# Designing a nanobody against a DUF1080 domain-containing protein

Target, a DUF1080 domain-containing protein: MEQQRVFGDFHTILSEGKVWKIGGFPLPDGSFWEYREPDAVVIVRNGILYVRAPLSRQHNQIQILDNAKHMYYSVEEVEVPESGEVTFELQIRARTQGTVPGDLYDGYVSLNLLDFSTGAALDFFASNDKYASVYAVLPFPGVQVPESDKTRFFCIFKEEDTHFKPQEFNTYTITYNRSEDEAVFYVNGQEVRRENNIPIKFNKFTIALGIMTEKDLTPQGSVSVHGQTVIAEYSPVTVTIKE

Starting nanobody, numbered sequentially along the chain: QVQLVESGGGLVQAGGSLRLSCAVSGRTVNRLSVGWFRQAPGKEREFVAGILRGSSITYVADSAKGRFTISRDNAKNSVYLQMDSLKPEDTALYYCAAIQGYFFNSGVLEEYFEYWGQGTQVTVSS

Predicted starting complex, target first:
């Protein structure tokens, strides 16, 4: 049996927030830090989300790393079936201006599949000239550590440029099979990474789309922003569940 | 292609010191999180110390805390494990390993590491 959902309706970002909402993080004082660049240009046309973000804003006190972010989360989560697979697919065009050549983490466009209850994540990052697949378990506030020794936190990047068309739309696909503990990453229909024996099961996914940097913290403060601009274009996300 | 080559092992008396080196090629060492693992005869390989990519954040296993220090030299594209106050229990084959990501505790599992060196022997005599 196969079911399909489409997470589009990007215009809801601009008005009602029914499908997509601004991402962010609760601060200790009870306020909410929005992942929003103040000078970002956000346009929705022909079902495509366009975001051009000159990077100027970040807050490393609420993050593990020095990150600038402009991010949207799906309002609804995708439930993961006990058996079978869930597949996420979209087209992304990533361009950057003023970034350090060869440094993906100086500014990138992302697809993020997040389980906030466990900290588990499957992501794609893309820039002018390369992409990375990401598999992680992150120490989000409130995450309960499972009893297994394999619940320790980590983040593993695999940078590549294979099968990639720089600065054009590329198709990114992530498939997860819960009963087989397996995640597979594809670029333009070609397998680029396979994770077997995943120690932390995904129960549900929040879809997150946006622009990020990922730099190390320094005692002198943030090094993430230095006048660079990231430009993202997203098709709707197609989610297919086969049971 | 990332390659890791360990050196600096040898024979040392208990209480002595050694410095292990891990030379990295194929990638700037600052883009890798690097860990040292060790395997004593008849035992499973265990994490010793690690340093996160792009930072000075380190983790050291309880058995080595206060005695071992990990560091990175970007100019030489290398990572070092300074081992002081060595004990016979530190006798092992020491491996340098790396990932293009992060780990966030001293209990990191070896299966997360993508790149491995051949190992360098450390023998501590009583």
């Amino acid at each position: 049996m196969e079911q399909q959902r489409v997470f589009g309706d990007f215009h809801t970002i601009l008005s009602e927030g029914k499908v997509w909402k601004i991402g962010g993080f609760p601060l200790p004082d009870g306020s909410f830090w929005e992942y929003r660049e103040p000078d970002a240009v956000v346009i929705v046309r022909n079902g495509i989300l366009y975001v051009r973000a000159p990077l100027s804003r970040q807050h490393n006190q609420i993050q593990i790393l020095d990150n600038a972010k402009h991010m949207y989360y799906s309002v609804e989560e995708v439930e993961v079936p006990e058996s079978g697979e869930v597949t996420f697919e979209l087209q992304i065009r990533a361009r950057t201006q003023g970034t350090v050549p060869g440094d993906l983490y100086d500014g990138y466009v992302s697809l993020n599949l997040l389980d906030f209850s466990t900290g588990a994540a499957l992501d794609f990052f893309a820039s002018n000239d390369k992409y990375a697949s990401v598999y992680a378990v992150l120490p989000f506030p409130g995450v309960q550590v499972p009893e297994s020794d394999k619940t320790r936190f980590f983040c593993i990047f695999k940078e590549e440029d294979t099968h990639f068309k720089p600065q054009e739309f590329n198709t990114y696909t992530i498939t997860y099979n819960r009963s087989e503990d397996e995640a597979v990453f594809y670029v333009n229909g070609q397998e680029v990474r396979r994770e077997n024996n995943i120690p932390i099961k995904f129960n549900k996914f929040t879809i997150a789309l946006g622009i990020m940097t990922e730099k190390d913290l320094t005692p002198q403060g943030s090094v993430s922003v230095h006048g660079q601009t990231v430009i993202a274009e997203y098709s709707p996300v197609t989610v297919t569940i086969k049971e | 292609q990332v390659q890791l080559v360990e050196s600096g092992g040898g024979l040392v008396q208990a209480g002595g010191s050694l410095r292990l080196s891990c030379a990295v090629s194929g990638r700037t060492v600052n883009r890798l999180s690097v860990g040292w693992f060790r395997q004593a005869p008849g035992k499973e390989r265990e994490f010793v110390a690690g340093i996160l990519r792009g930072s000075s954040i380190t983790y050291v296993a309880d058995s080595a805390k206060g005695r071992f220090t990990i560091s990175r030299d970007n100019a030489k594209n290398s990572v070092y494990l300074q081992m002081d106050s060595l004990k016979p229990e530190d006798t092992a084959l020491y491996y340098c390993a790396a990932i293009q990501g992060y780990f966030f505790n001293s209990g990191v599992l070896e299966e997360y590491f993508e790149y491995w060196g051949q190992g360098t022997q450390v023998t501590v005599s009583s």

All structures and effects on binding described here are computed, and none has been tested by experiment.

## Contacts across the three CDR loops

The first mutant changes serine 55 to threonine in CDR2 and isoleucine 99 to valine in CDR3. Ser55 rests against target Asp216 and hydrogen-bonds to its backbone, while Ile99 only grazes target Cys155. The pair is predicted to weaken binding. No reliable bound structure emerges, so the cause is unclear, and the starting design remains the current lead.

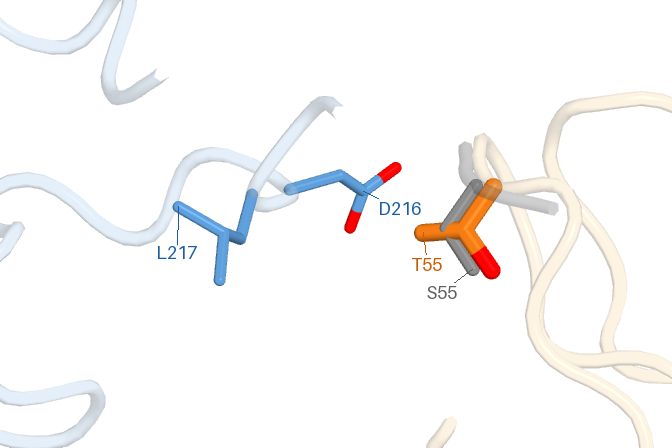
Serine 55 to threonine beside target Asp216 and Leu217, with the old side chain gray, the new one orange and target residues blue. Each close-up shows one of several predicted models, with close polar atoms joined by dashes; the discussion ignores those that don't recur across predictions.

Next come arginine 31 to phenylalanine in CDR1 and tyrosine 112 to glycine in CDR3. Arg31 forms a salt bridge with target Asp103, close to the like-charged Lys215, and Tyr112 lies against target Phe154 and Ile156. This mutant is expected to be a much weaker binder. Its placement is uncertain, but losing a charge pair, an aromatic contact or both could be responsible.

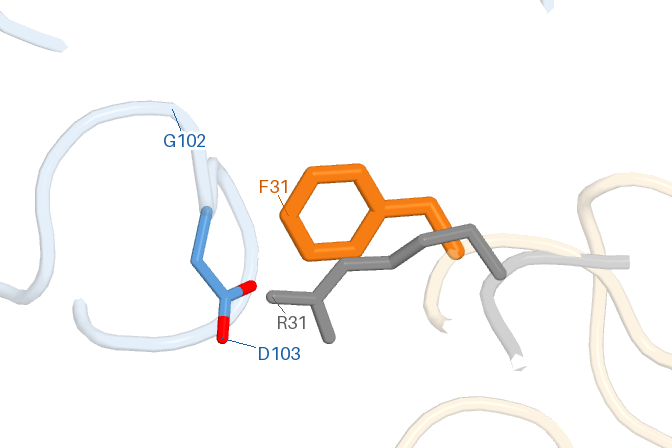
Arginine 31 to phenylalanine near target Gly102 and Asp103.

## CDR2 and the middle of CDR3

Glycine 54 to arginine adds a long, positive side chain where CDR2 only brushes target Asp216. The edit is predicted to strengthen binding and joins the current lead. Arg54 pairs with target Asp103, despite the nearby positive Lys215. The binder's Arg53 also gains a salt bridge to target Glu214, and its Gln100 meets target Glu159. The added charge probably suits this mostly acidic patch.

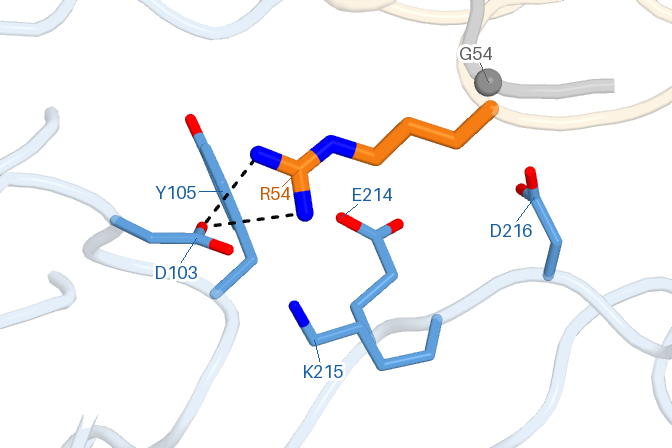
Glycine 54 to arginine among target Asp103, Tyr105, Glu214, Lys215 and Asp216.

Arginine 53 to proline is tried with valine 108 to isoleucine in CDR3. Besides pairing with Glu214, Arg53 leans on target Tyr105 and Phe157; Val108 makes no lasting contact. Predicted binding is far weaker than the current lead's, and the complex cannot be modeled with confidence. Proline removes the charge and constrains the backbone, making it the likelier cause, though the edits are not separated.

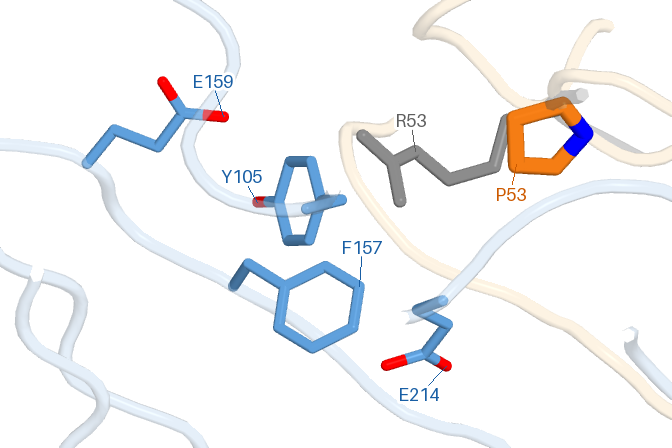
Arginine 53 to proline near target Tyr105, Phe157 and Glu214.

In CDR3, glycine 107 to asparagine replaces a residue that scarcely reaches target Thr151. The result is expected to be a weaker binder. Asn107 settles against target Arg152, and the binder's Arg54 against target Asp216. However, the binder's Arg53 loses its salt bridge and its Asn105 leaves target Lys150, losses that may outweigh the gains.

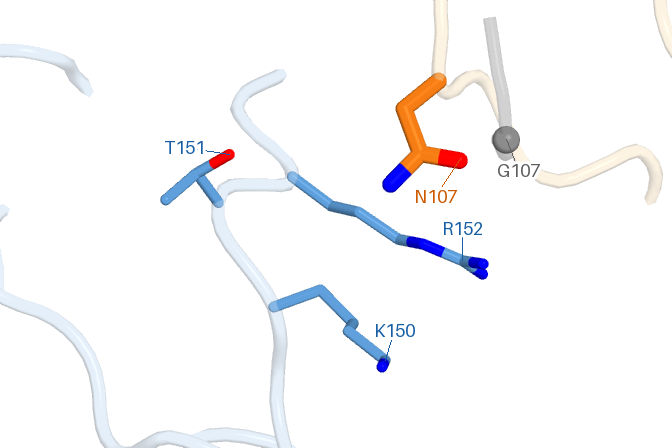
Glycine 107 to asparagine beside target Lys150, Thr151 and Arg152.

Arginine 53 to lysine keeps the positive charge at the position touching target Tyr105, Phe157 and Glu214. This edit is predicted to weaken binding. Lys53 retains only the Phe157 contact. Charge alone seems insufficient: arginine's flat guanidinium group may be better able to lie against a ring while reaching a carboxylate.

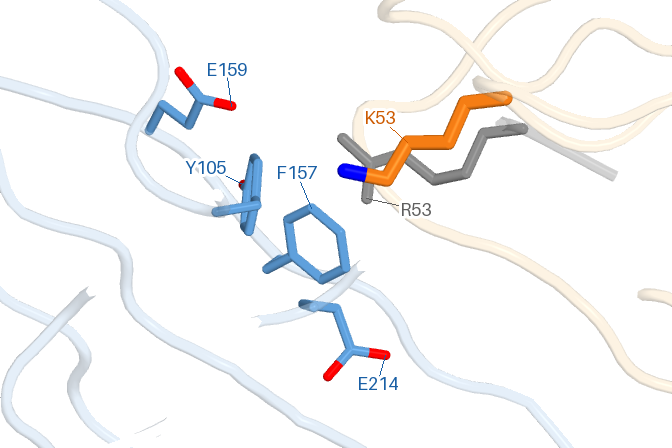
Arginine 53 to lysine near target Tyr105, Phe157 and Glu214.

## CDR3 along the target's strands

The next mutant combines isoleucine 57 to valine in CDR2 with phenylalanine 104 to leucine in CDR3. Ile57 has no persistent target contact, whereas Phe104 nestles among target Ile64, Leu138, Pro139, Phe153 and Phe154, sharing a backbone hydrogen bond with Phe153. A weaker binder is expected. Val57 stays clear of the target, and Leu104 keeps the backbone bond but loses Leu138 and Phe154. The binder's Tyr112 gains target Pro199, while its Arg53 loses the salt bridge. Leucine may underfill this hydrophobic site, although neither edit is tested alone.

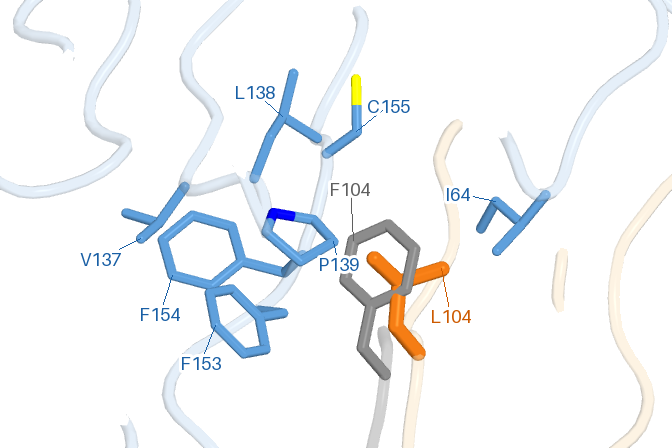
Phenylalanine 104 to leucine among target Ile64, Leu138, Pro139, Phe153 and Phe154.

Tyrosine 112 to methionine puts a flexible chain in place of the ring lying on target Phe154 and Ile156. Binding is predicted to weaken. Met112 touches the same two residues, so the contacts do not explain the difference; a rigid ring may simply fit better.

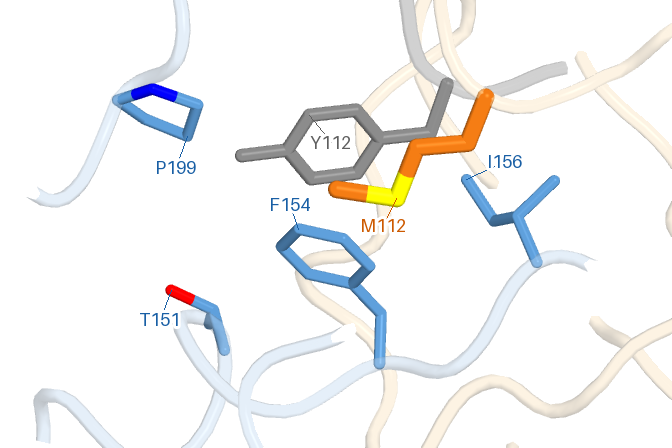
Tyrosine 112 to methionine against target Phe154 and Ile156.

Glycine 107 to asparagine returns, now with isoleucine 99 to phenylalanine. In the current lead, Gly107 grazes target Thr151, and Ile99 skims target Cys155 and Ile156. The mutant is expected to be a much stronger binder, and both edits are carried forward. Phe99 rests on Ile156, while Asn107 lies against target Arg152 and hydrogen-bonds to it, including to its backbone. The binder's Leu109 also reaches Arg152, although its Asn105 again leaves target Lys150. Since Asn107 alone is unfavorable, Phe99 makes the difference, perhaps by seating CDR3 so that these hydrogen bonds can form.

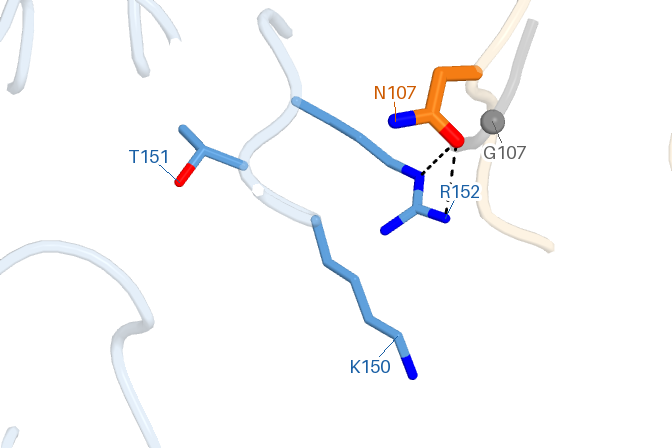
Glycine 107 to asparagine beside target Lys150, Thr151 and Arg152.

## The target's acidic patch and adjoining strands

Arginine 31 to tyrosine is paired with serine 55 to tyrosine. Arg31 holds its salt bridge to target Asp103, and Ser55 now sits against target Leu217. Together the edits are predicted to weaken binding greatly. Tyr31 hardly reaches Asp103, and Tyr55 lies on target Asp216, bonding to its backbone. The binder's Arg53 and Arg54 both lose target Glu214, with Arg54 now near target Tyr105 and the like-charged Lys215. A new salt bridge from CDR1's Arg27 to target Glu159 apparently cannot offset the disrupted charge network.

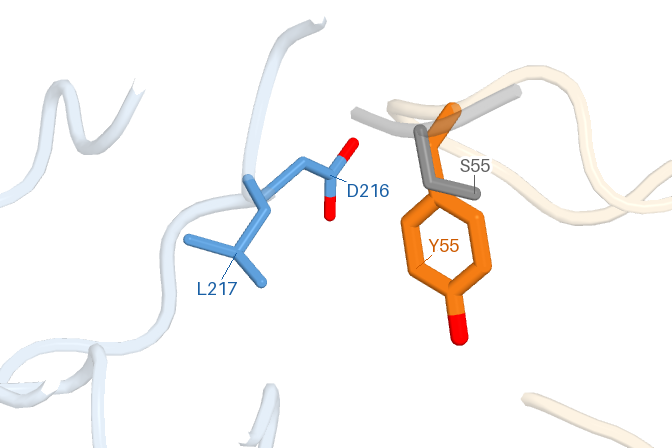
Serine 55 to tyrosine beside target Asp216 and Leu217.

Glutamine 100 to valine alters a CDR3 residue that touches target Phe157 and Glu159, hydrogen-bonding to Glu159 and, backbone to backbone, to Phe157. This mutant is expected to be a stronger binder and becomes the current lead. Val100 keeps the backbone bond and fits against target Tyr105 and Phe157. The binder's Arg53 gives up Phe157, and its Arg27 pairs with Glu159. Valine is nonpolar and favors an extended backbone, which probably suits this aromatic strand edge.

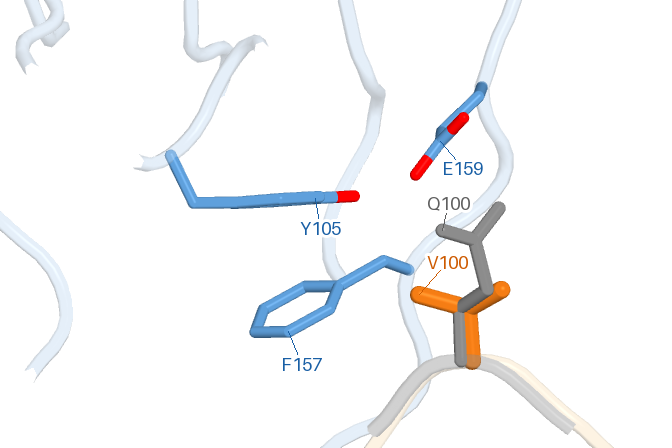
Glutamine 100 to valine near target Tyr105, Phe157 and Glu159.

Another mutant makes two edits, arginine 54 to tyrosine and phenylalanine 104 to tyrosine. Arg54 now forms salt bridges with target Asp103, Glu214 and Asp216, plus a backbone bond with Leu217. Phe104 sits among target Leu138, Pro139, Phe153 and Phe154. The combination is predicted to weaken binding. Tyr104 preserves those contacts and adds target Ile64, whereas Tyr54 merely rests on target Lys215 and Asp216. The lost salt bridges are the likelier cause, though a cost from Tyr104's hydroxyl cannot be excluded.

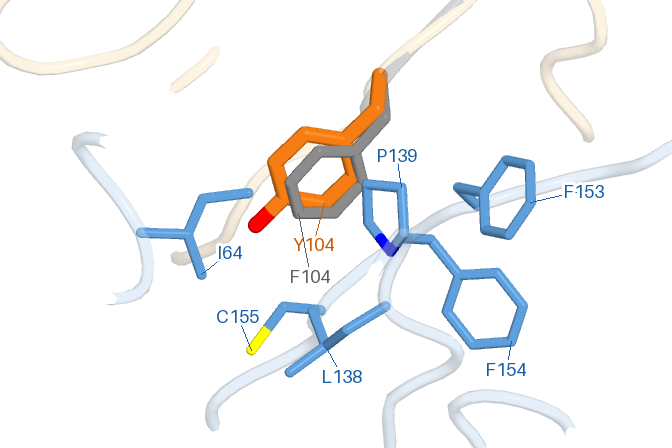
Phenylalanine 104 to tyrosine among target Ile64, Leu138, Pro139, Phe153 and Phe154.

Arginine 54 to histidine changes only the residue bridging those three target carboxylates. A far weaker binder is expected. His54 keeps just a contact with Asp216. The binder's Arg53 and Tyr102 lose their bonds to target Glu214, and its Asn107 loses one to the backbone of target Lys150. Shorter and mostly neutral, histidine probably cannot sustain the network.

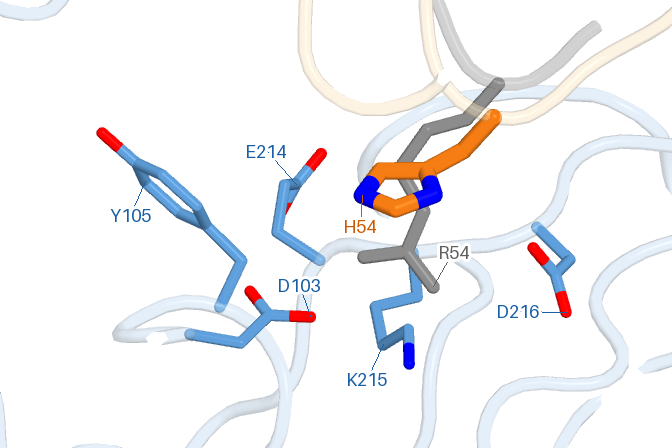
Arginine 54 to histidine among target Asp103, Glu214 and Asp216.

Phenylalanine 99 to alanine removes the ring resting on target Ile156. This edit is predicted to weaken binding and is not kept. Ala99 makes no consistent contact, and the binder's Asn107 trades a hydrogen bond to target Arg152 for one to the backbone of target Thr151. As with isoleucine, a smaller residue here seems to support CDR3 less well.

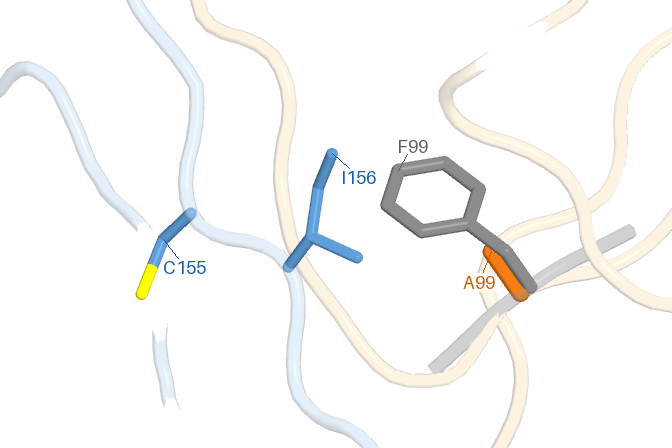
Phenylalanine 99 to alanine beside target Cys155 and Ile156.

## What this target wants from a binder

The best design carries glycine 54 to arginine, isoleucine 99 to phenylalanine, glutamine 100 to valine and glycine 107 to asparagine. Its interface is modeled with confidence, and it is expected to be a much stronger binder than the starting nanobody.

Final sequence: QVQLVESGGGLVQAGGSLRLSCAVSGRTVNRLSVGWFRQAPGKEREFVAGILRRSSITYVADSAKGRFTISRDNAKNSVYLQMDSLKPEDTALYYCAAFVGYFFNSNVLEEYFEYWGQGTQVTVSS

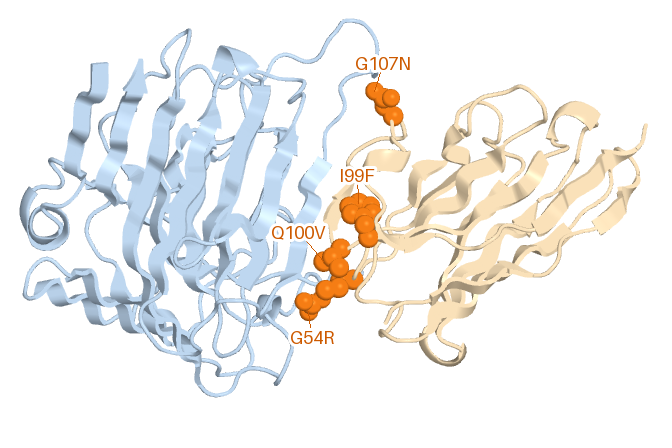
The final complex, with the target pale blue, the binder pale orange and the changed side chains as orange spheres.

The predictions favor arginines at binder positions 53 and 54, and probably 31, facing the target's Asp103, Glu214 and Asp216. Along the target strand from Phe153 to Phe157, they favor backbone hydrogen bonds from binder positions 100, 102 and 104, with valine at 100 and aromatic rings at 99, 102, 104 and 112, although Tyr102 itself is never varied. Asparagine at 107 suits target Arg152, but is favored only alongside the binder's Phe99.

The predictions argue against replacing those arginines, even with lysine at 53, and against trading the rings at 99, 104 or 112 for nonaromatic side chains. Enlarging the binder's Ser55 also looks unpromising, though that evidence, like the evidence at 31 and 104, comes only from paired edits.